# Fitting a minibinder to a T9SS sorting domain

A tryptophan marks this binding site, set among aromatic and charged side chains on the target's strands and loops. The target is a T9SS type B sorting domain-containing protein from Aureivirga marina, possibly a single domain of it. All structures and changes in binding described here come from computation, not experiment.

Target sequence: GGGCENPVLAFGVIDFPKYFTPNNDGIHDVWKIQGLESGDYESIEIYIFDRYGKVITKLDPQTGWNGLSLRGNPLPSTDYWFTLDIVKKVGRLDDGSAVNRRFTRKGHFSLIRR

Starting binder, 88 residues: SYKLKLYILKKMADKVFENGKIDMSKFRKLFDKLKEIKDKDLLKEIRFYIFKKFLYLLEKLIDGSDEFNKFRSNSKKMMDLMLKLENQ

Structure prediction before any mutation:
């Protein structure tokens, strides 16, 4: 190891976009956590909340969030929170049982309608 | 009164989170109360209070611990119930 603090970097890079623009032009139309496709994950749980803590939806990590409510209504241009909870398989013991690393993250991002 | 109802709900929420984890038995009791709330401002305020307690607890947990694993399971259960509430 060098003189830097990078234990998270040693396990790969997961990126949380700071904004998206769901205007159906093919550019930033969904909010999607990047870097999850390269891991050996046993579970991924993602929830989106409005800025007042109302849980809006549970996300499919492959498709992301299009900025709609569960009923299909467009939600306003403002900030939203997410939580991420994952279990990543990182190895096996000699008896064949999995060794897992578990972590959570939280953050926020902006929905921008242009 | 609104103020008394909010105080009682906040105290119930405090007990859900008080030991550095989510007590699902206590949360289910609180959830039953949340389902009965007609006052949308009251519901909004207690929802935000619960959310803040949840985020605080999320920041304090140590990855890979037994406490973390139980928190994960209970967090999922809590969020799924709150999704049902928001879609009523």
């Amino acid at each position: 190891g060098g003189g830097c603090e990078n234990p998270v970097l040693a396990f790969g890079v997961i990126d949380f976009p700071k904004y998206f623009t769901p205007n159906n032009d093919g550019i930033h139309d969904v909010w999607k956590i990047q870097g999850l496709e390269s891991g050996d994950y046993e579970s991924i749980e993602i929830y989106i909340f409005d800025r007042y803590g109302k849980v809006i939806t549970k996300l499919d990590p492959q498709t992301g969030w299009n900025g709609l409510s569960l009923r299909g209504n467009p939600l306003p241009s403002t900030d939203y929170w997410f939580t991420l909870d994952i279990v990543k398989k990182v190895g096996r013991l000699d008896d064949g049982s999995a060794v897992n690393r578990r972590f959570t993250r939280k953050g926020h991002f902006s929905l921008i309608r242009r | 009164s609104y103020k008394l109802k909010l105080y009682i709900l906040k105290k119930m929420a405090d007990k859900v989170f008080e030991n550095g984890k989510i007590d699902m038995s206590k949360f289910r009791k609180l959830f039953d109360k949340l389902k009965e709330i007609k006052d949308k401002d009251l519901l909004k305020e207690i929802r935000f209070y619960i959310f803040k307690k949840f985020l605080y607890l999320l920041e304090k947990l140590i990855d890979g611990s037994d406490e973390f694993n139980k928190f994960r399971s209970n967090s999922k259960k809590m969020m799924d119930l709150m999704l049902k509430l928001e879609n009523q």

The binder meets the target with helix 3, helix 4 and the loop between them. Binder F51 and L55 lie against the tryptophan, target W81. Each variant changes the binder and is compared with the current lead, initially the starting design.

## 1. D80L and E86R

Problem: In helix 4, binder D80 hydrogen-bonds to target Y47, and binder E86 rests against target K54. Is the D80L/E86R variant predicted to hold the target as well as before?

Solution: No, far less well, and the starting design stays. No reliable bound arrangement emerges. Leucine cannot keep the hydrogen bond, and arginine brings positive charge toward a lysine, so either could be responsible.

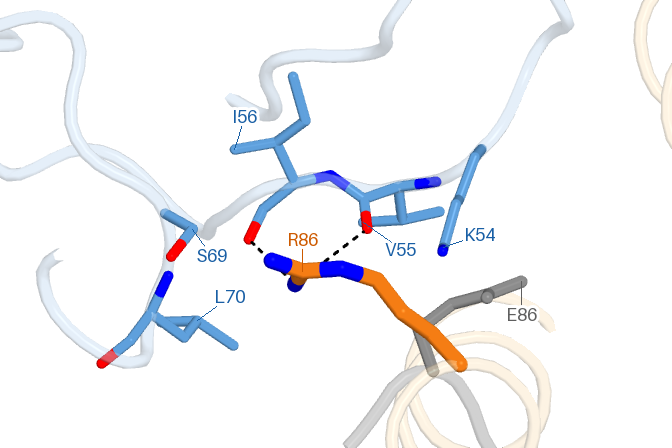
E86R near target K54, V55 and L70, with the old side chain gray, the new one orange and target residues blue. Dashes in these pictures mark polar contacts in a single prediction; some don't hold up in repeat predictions, and the text doesn't count them.

## 2. L55Q

Problem: Binder L55, in helix 3, leans on target W81. Would the L55Q variant be expected to bind better or worse than the current lead?

Solution: Neither; the prediction is similar, and L55 stays. Glutamine only grazes the tryptophan, and binder K44 loses contact with target Y52. Close packing at position 55 seems to contribute little here.

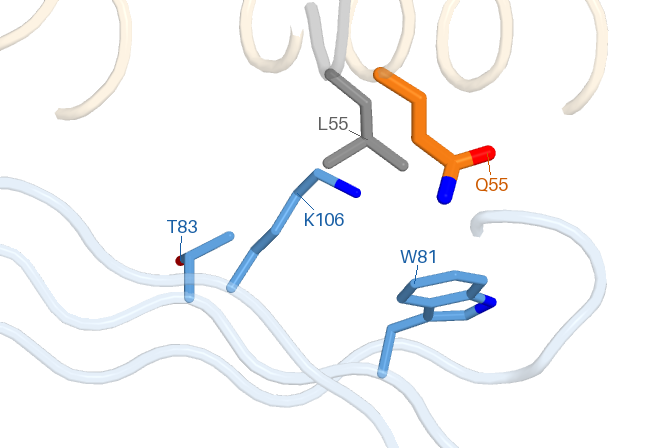
L55Q beside target W81, T83 and K106.

## 3. M82I

Problem: Binder M82, in helix 4, just brushes target V55. What is the likely effect of M82I?

Solution: A large predicted loss in binding, so M82 stays. The complex can no longer be modelled with confidence, which so faint a contact does not explain. Isoleucine branches close to the backbone and may disturb the helix or the binder's own packing.

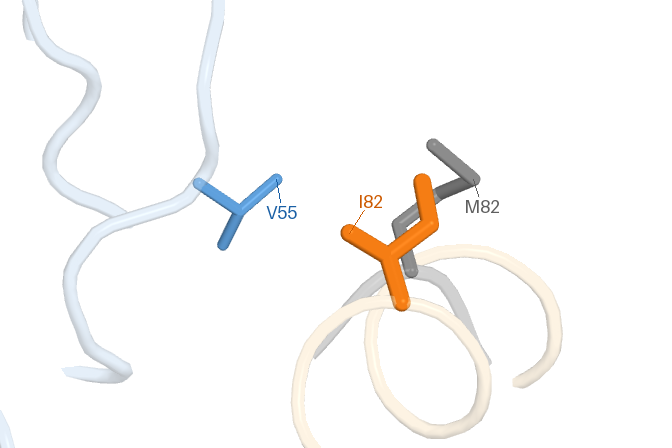
M82I beside target V55.

## 4. I62E and F68Q

Problem: Binder I62, in the loop, has no lasting target contact, while binder F68, in helix 4, lies across target R102, F103 and T104. Would the I62E/F68Q variant be expected to outcompete the current lead?

Solution: Yes, plausibly: predicted binding improves, and both changes carry forward. Q68 still touches target R102 and adds a hydrogen bond involving backbone, while E62 makes no regular contact. Polar side chains may suit these partly exposed positions, but their contributions cannot be separated.

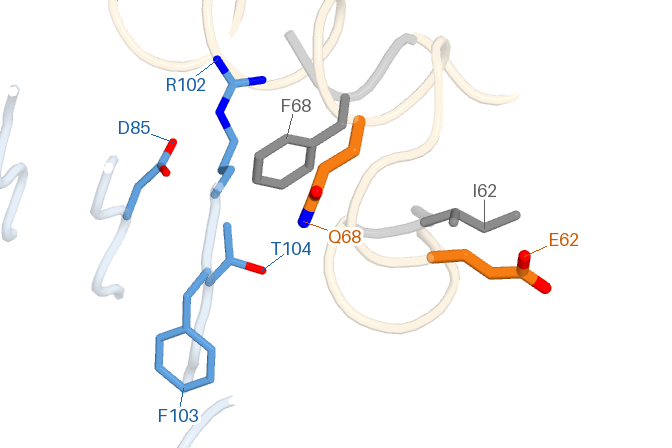
F68Q and I62E with target D85, R102, F103 and T104.

## 5. K44R and F51Y

Problem: In helix 3, binder K44 touches target Y52, and binder F51 nestles among target F49, G53 and W81. Is the K44R/F51Y variant predicted to be affinity-enhancing, affinity-reducing or neutral?

Solution: Strongly affinity-reducing in the prediction, with no dependable placement on the target. The lead stands. Tyrosine's hydroxyl may fit poorly in this nonpolar patch, although K44R could also contribute.

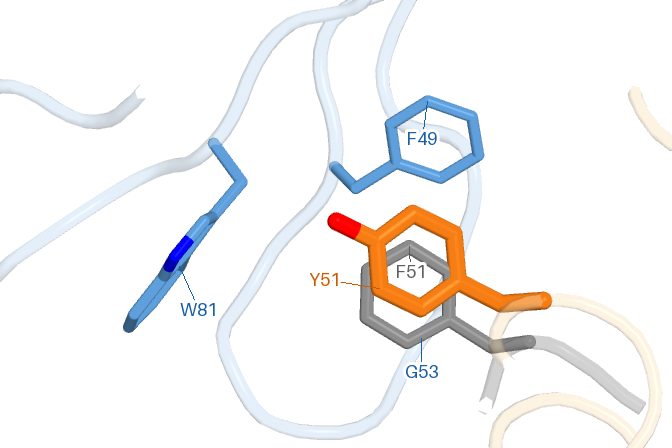
F51Y among target F49, G53 and W81.

## 6. M79E and D80E

Problem: In helix 4, binder M79 lies against target Y47 and F49, and binder D80 hydrogen-bonds to that tyrosine. Does the modelled M79E/D80E variant still grip the target as well?

Solution: No, its predicted hold is far weaker, and both changes are dropped. Its bound position is uncertain. A charge against two aromatic rings is probably costly, and the longer acid at 80 may misplace the hydrogen bond.

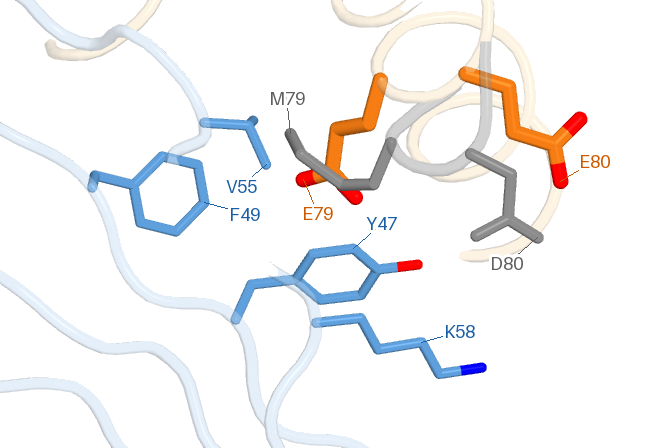
M79E and D80E near target Y47, F49, V55 and K58.

## 7. L83A

Problem: Binder L83, in helix 4, sits against target V55 and T57. Should the L83A variant be predicted to bind better or worse than the current lead?

Solution: Much worse in the prediction, so leucine stays. Alanine reaches only target V55, and binder N87 loses its backbone hydrogen bond with target R71. This single change suggests that leucine's bulk helps seat the end of the helix.

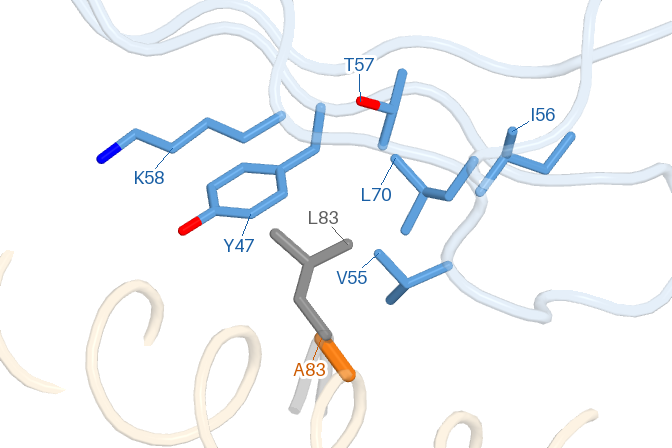
L83A facing target Y47, V55, T57 and L70.

## 8. F51H and K76R

Problem: Binder F51 contacts target F49, G53 and W81. Binder K76, in helix 4, touches target E45 near the like-charged target K58. What are F51H and K76R likely to do together?

Solution: They bring a predicted loss in binding, and neither is kept. H51 retains target F49 and G53 but loses W81, while R76 forms a salt bridge with target E45. The smaller, more polar ring is the likelier culprit, though it is not tested alone.

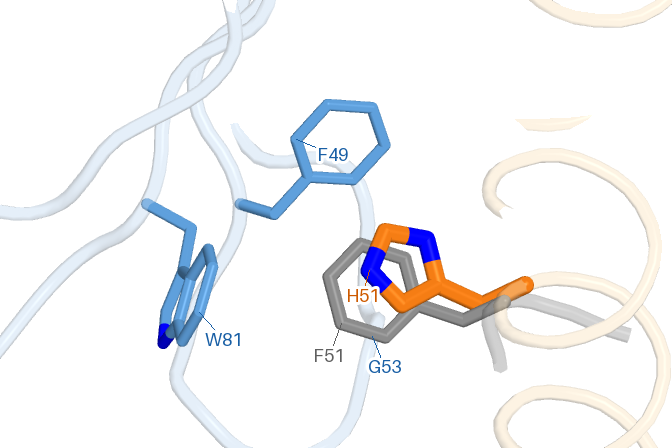
F51H among target F49, G53 and W81.

## 9. K60N and E86W

Problem: Binder K60, in the loop, has no persistent target partner, and binder E86 rests against target K54. Would the modelled K60N/E86W variant beat the current lead to the target?

Solution: Yes, it is predicted to bind better and becomes the lead. W86 lies against target K54 with a hydrogen bond involving backbone, while N60 has no steady partner. Binder L83 gains target I56, though binder N87 loses its bond to target R71. A broad ring may cover lysine's hydrocarbon stem well, but K60N could share the credit.

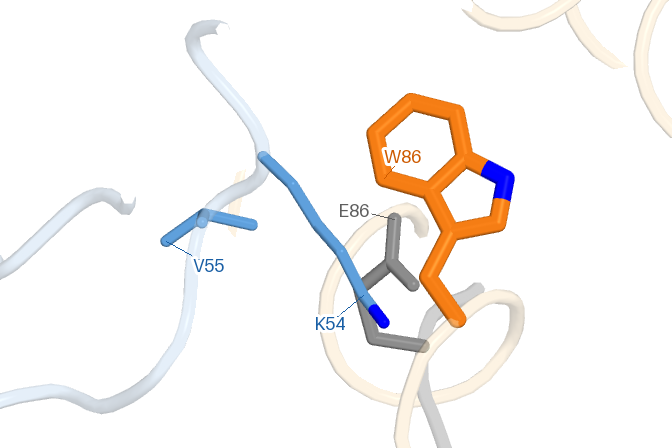
E86W beside target K54 and V55.

## 10. D63S and K76R

Problem: Binder D63, in the loop, skims target R101 and R102, and binder K76 now forms a salt bridge with target E45. How does the D63S/K76R variant classify for predicted affinity: enhancing, reducing or neutral?

Solution: Neutral, so the lead is unchanged. S63 has no regular target contact, and R76 keeps the salt bridge. The pair apparently gives up a marginal contact and swaps one positive charge for another.

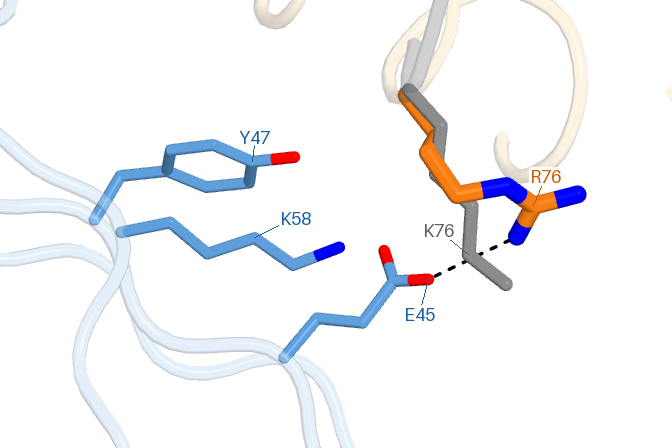
K76R near target E45, Y47 and K58.

## 11. L61P

Problem: Binder L61, in the loop, leans on target R102. Is the L61P variant expected to hold on as well as before?

Solution: Yes, and even better by prediction, so it takes the lead. Proline hardly reaches target R102, but binder L58 gains a backbone hydrogen bond with target T104, and binder L83 reaches target L70. Binder R72 trades its salt bridge with target D85 for simple packing. Proline restricts the backbone and may favor a loop shape that fits the target.

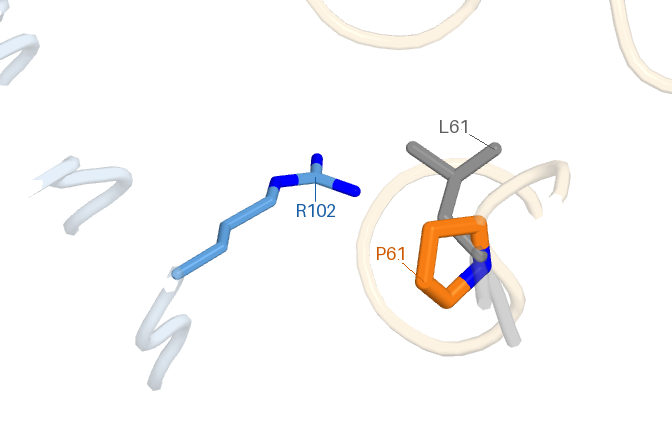
L61P beside target R102.

## 12. R47F and L58F

Problem: Binder R47, in helix 3, touches the like-charged target K54. Binder L58, in the loop, contacts target T83, D85 and T104, with a backbone hydrogen bond to the last. Would the R47F/L58F variant bind better or worse in the model?

Solution: Far worse by prediction, and the lead stays. No trustworthy complex emerges, so contacts cannot explain the loss. Phenylalanine may fit badly at either position, or the binder may need the polar residue at 47.

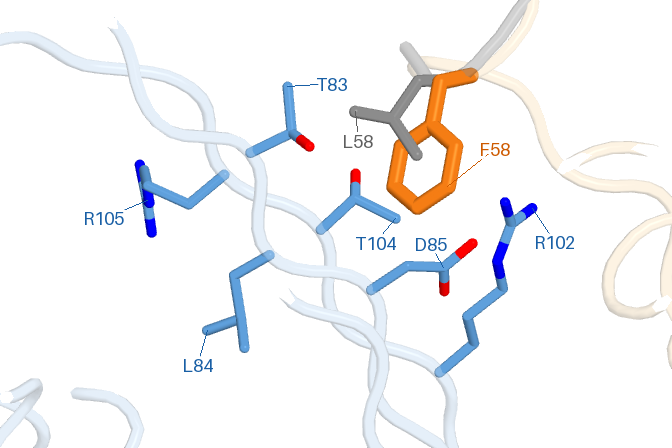
L58F, overlaid on the earlier design's pose, near target T83, D85 and T104.

## 13. Q68I and K76E

Problem: Binder Q68 touches target R102, and binder K76 pairs with target E45. What is the expected effect of Q68I with K76E?

Solution: Likely no real change in predicted binding, and neither is adopted. I68 contacts target V87 and R102. E76 sits near the like-charged target E45 but forms a salt bridge with target K58, and binder R72 regains its bridge to target D85. With both an acid and a base nearby, position 76 seems able to pair either way.

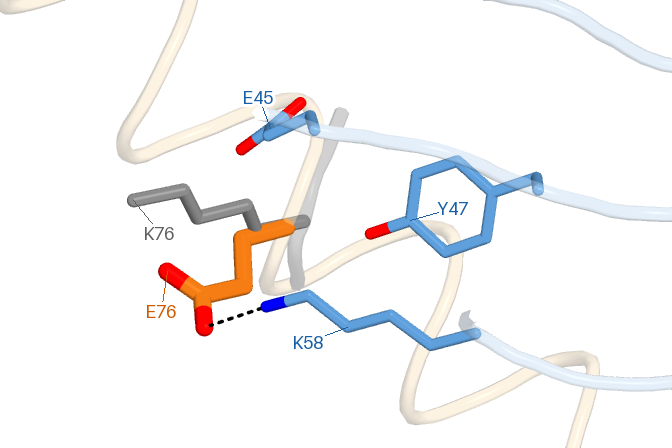
K76E near target E45, Y47 and K58.

## 14. L58W and M79L

Problem: Binder L58 contacts target T83, D85 and T104, while binder M79 covers target Y47, F49 and V55. Is the L58W/M79L variant expected to outcompete the current lead?

Solution: Yes, predicted binding improves, and both changes carry forward. W58 keeps leucine's packing partners, reaches target K106, and hydrogen-bonds to the backbone of target R105, with another backbone-mediated bond to K106. L79 retains the two aromatic contacts. Tryptophan offers both a wide surface and a hydrogen-bond donor, which may suit these polar strands, but M79L could also help.

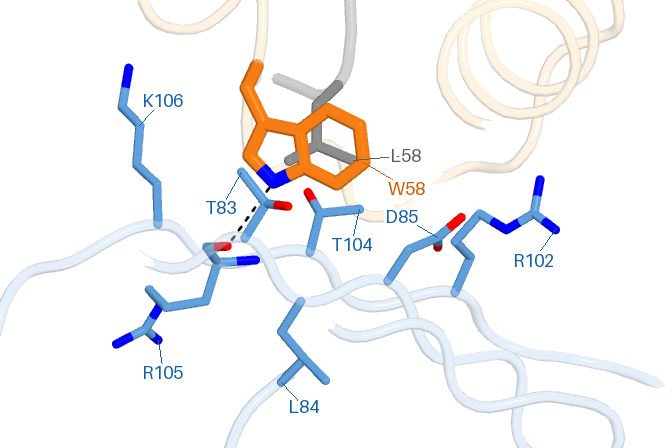
L58W against target T83, D85, T104, R105 and K106.

## 15. W58A and L83Y

Problem: Binder W58 spans target T83, D85 and T104 through K106. Binder L83 fits among target V55, I56, T57 and L70. Would the prediction class W58A/L83Y as affinity-enhancing, affinity-reducing or neutral?

Solution: Sharply affinity-reducing, with no credible binding pose, so the lead stands. Alanine removes the ring's surface and hydrogen-bond donor, while tyrosine may crowd the space leucine fills. Either could account for the loss.

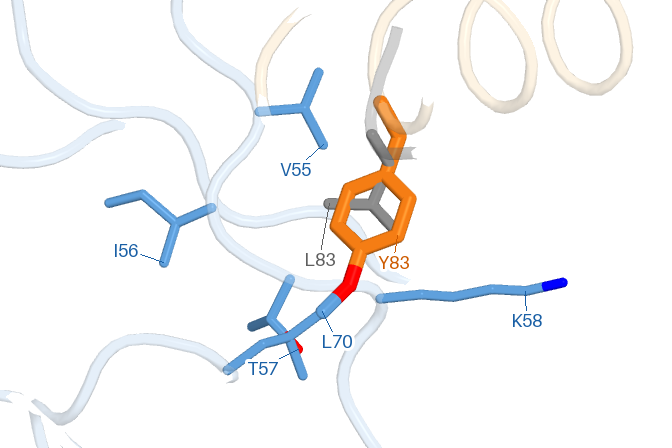
L83Y among target V55, I56, T57 and L70.

## 16. L79W and Q88K

Problem: Binder L79 rests on target Y47 and F49, and the terminal binder Q88 makes a backbone hydrogen bond with target R71. Does the L79W/Q88K variant keep the same predicted hold?

Solution: Yes, about as good, and the lead is retained. W79 adds target V55, K88 preserves the bond, and binder F54 loses target T83. Position 79 seems to accept nonpolar side chains of different sizes without rewarding extra bulk.

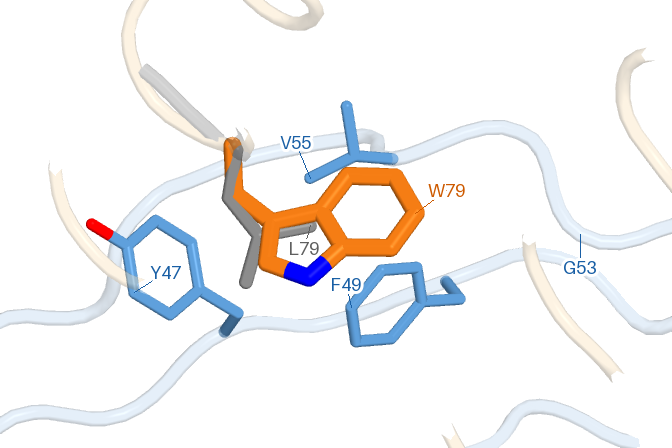
L79W against target Y47, F49 and V55.

## 17. L55I

Problem: Binder L55 now touches target W81 and K106, with a backbone hydrogen bond to the lysine. Would the L55I variant be predicted to bind better or worse?

Solution: Neither, and leucine stays. Isoleucine preserves these contacts, while binder W86 exchanges its contact with target V55 for a backbone hydrogen bond with target K54. Together with L55Q, this suggests a tolerant position.

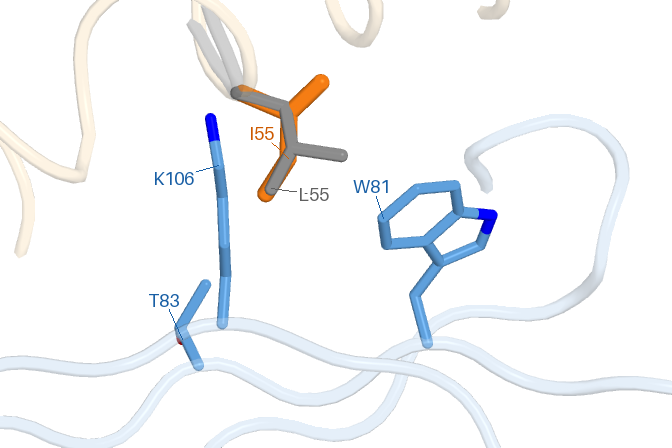
L55I beside target W81, T83 and K106.

## 18. L83H and W86D

Problem: Binder L83 contacts target V55, I56, T57 and L70, and binder W86 covers target K54 and V55. What is the likely effect of L83H with W86D?

Solution: A large predicted loss in binding, and neither is kept. H83 loses target I56, D86 loses target V55, and binder Q88 loses its bond to target R71. Two polar replacements probably weaken the nonpolar packing at this end of helix 4, though their shares are unknown.

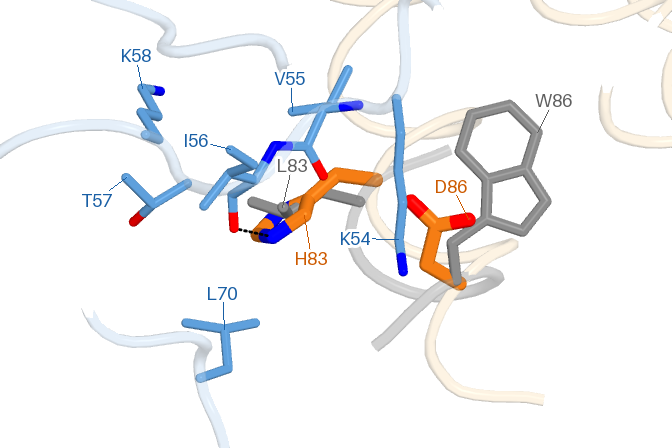
L83H and W86D near target K54, V55, I56, T57 and L70.

## What this target wants

The best design is variant 14, which carries L58W, K60N, L61P, I62E, F68Q, M79L and E86W. It is predicted to bind far better than the start, with a confidently modelled interface.

Final binder: SYKLKLYILKKMADKVFENGKIDMSKFRKLFDKLKEIKDKDLLKEIRFYIFKKFLYLWENPEDGSDEQNKFRSNSKKMLDLMLKLWNQ

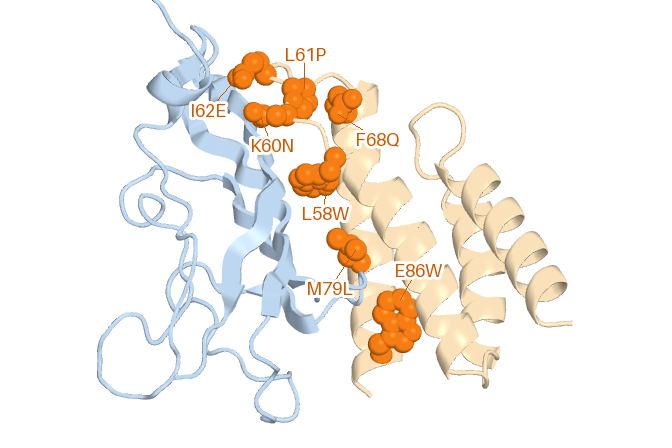
The whole final complex, with the target pale blue, the binder pale orange and side chains that differ from the start as orange spheres.

The predictions favor nonpolar packing along the binder's helices: phenylalanine at 51 against target F49 and W81, a hydrophobic residue at 79 over target Y47 and F49, leucine at 83 beside target V55 and L70, and tryptophan at 86 over target K54. They also favor keeping binder D80, which hydrogen-bonds to target Y47. In the binder's loop, they favor proline at 61 and tryptophan at 58, spread across target T83, D85 and T104 through K106. Binder positions 55, 68 and 76 appear more forgiving.

The clearest changes to avoid are L83A and M82I, each very costly alone in the predictions. More polar rings at binder position 51, acids at 79, bulky or polar replacements at 83, and loss of D80 or W58 also look unfavorable, though that evidence comes from paired changes. Of the improvements, only L61P is isolated, and it suggests that loop shape can matter even where a side chain scarcely meets the target.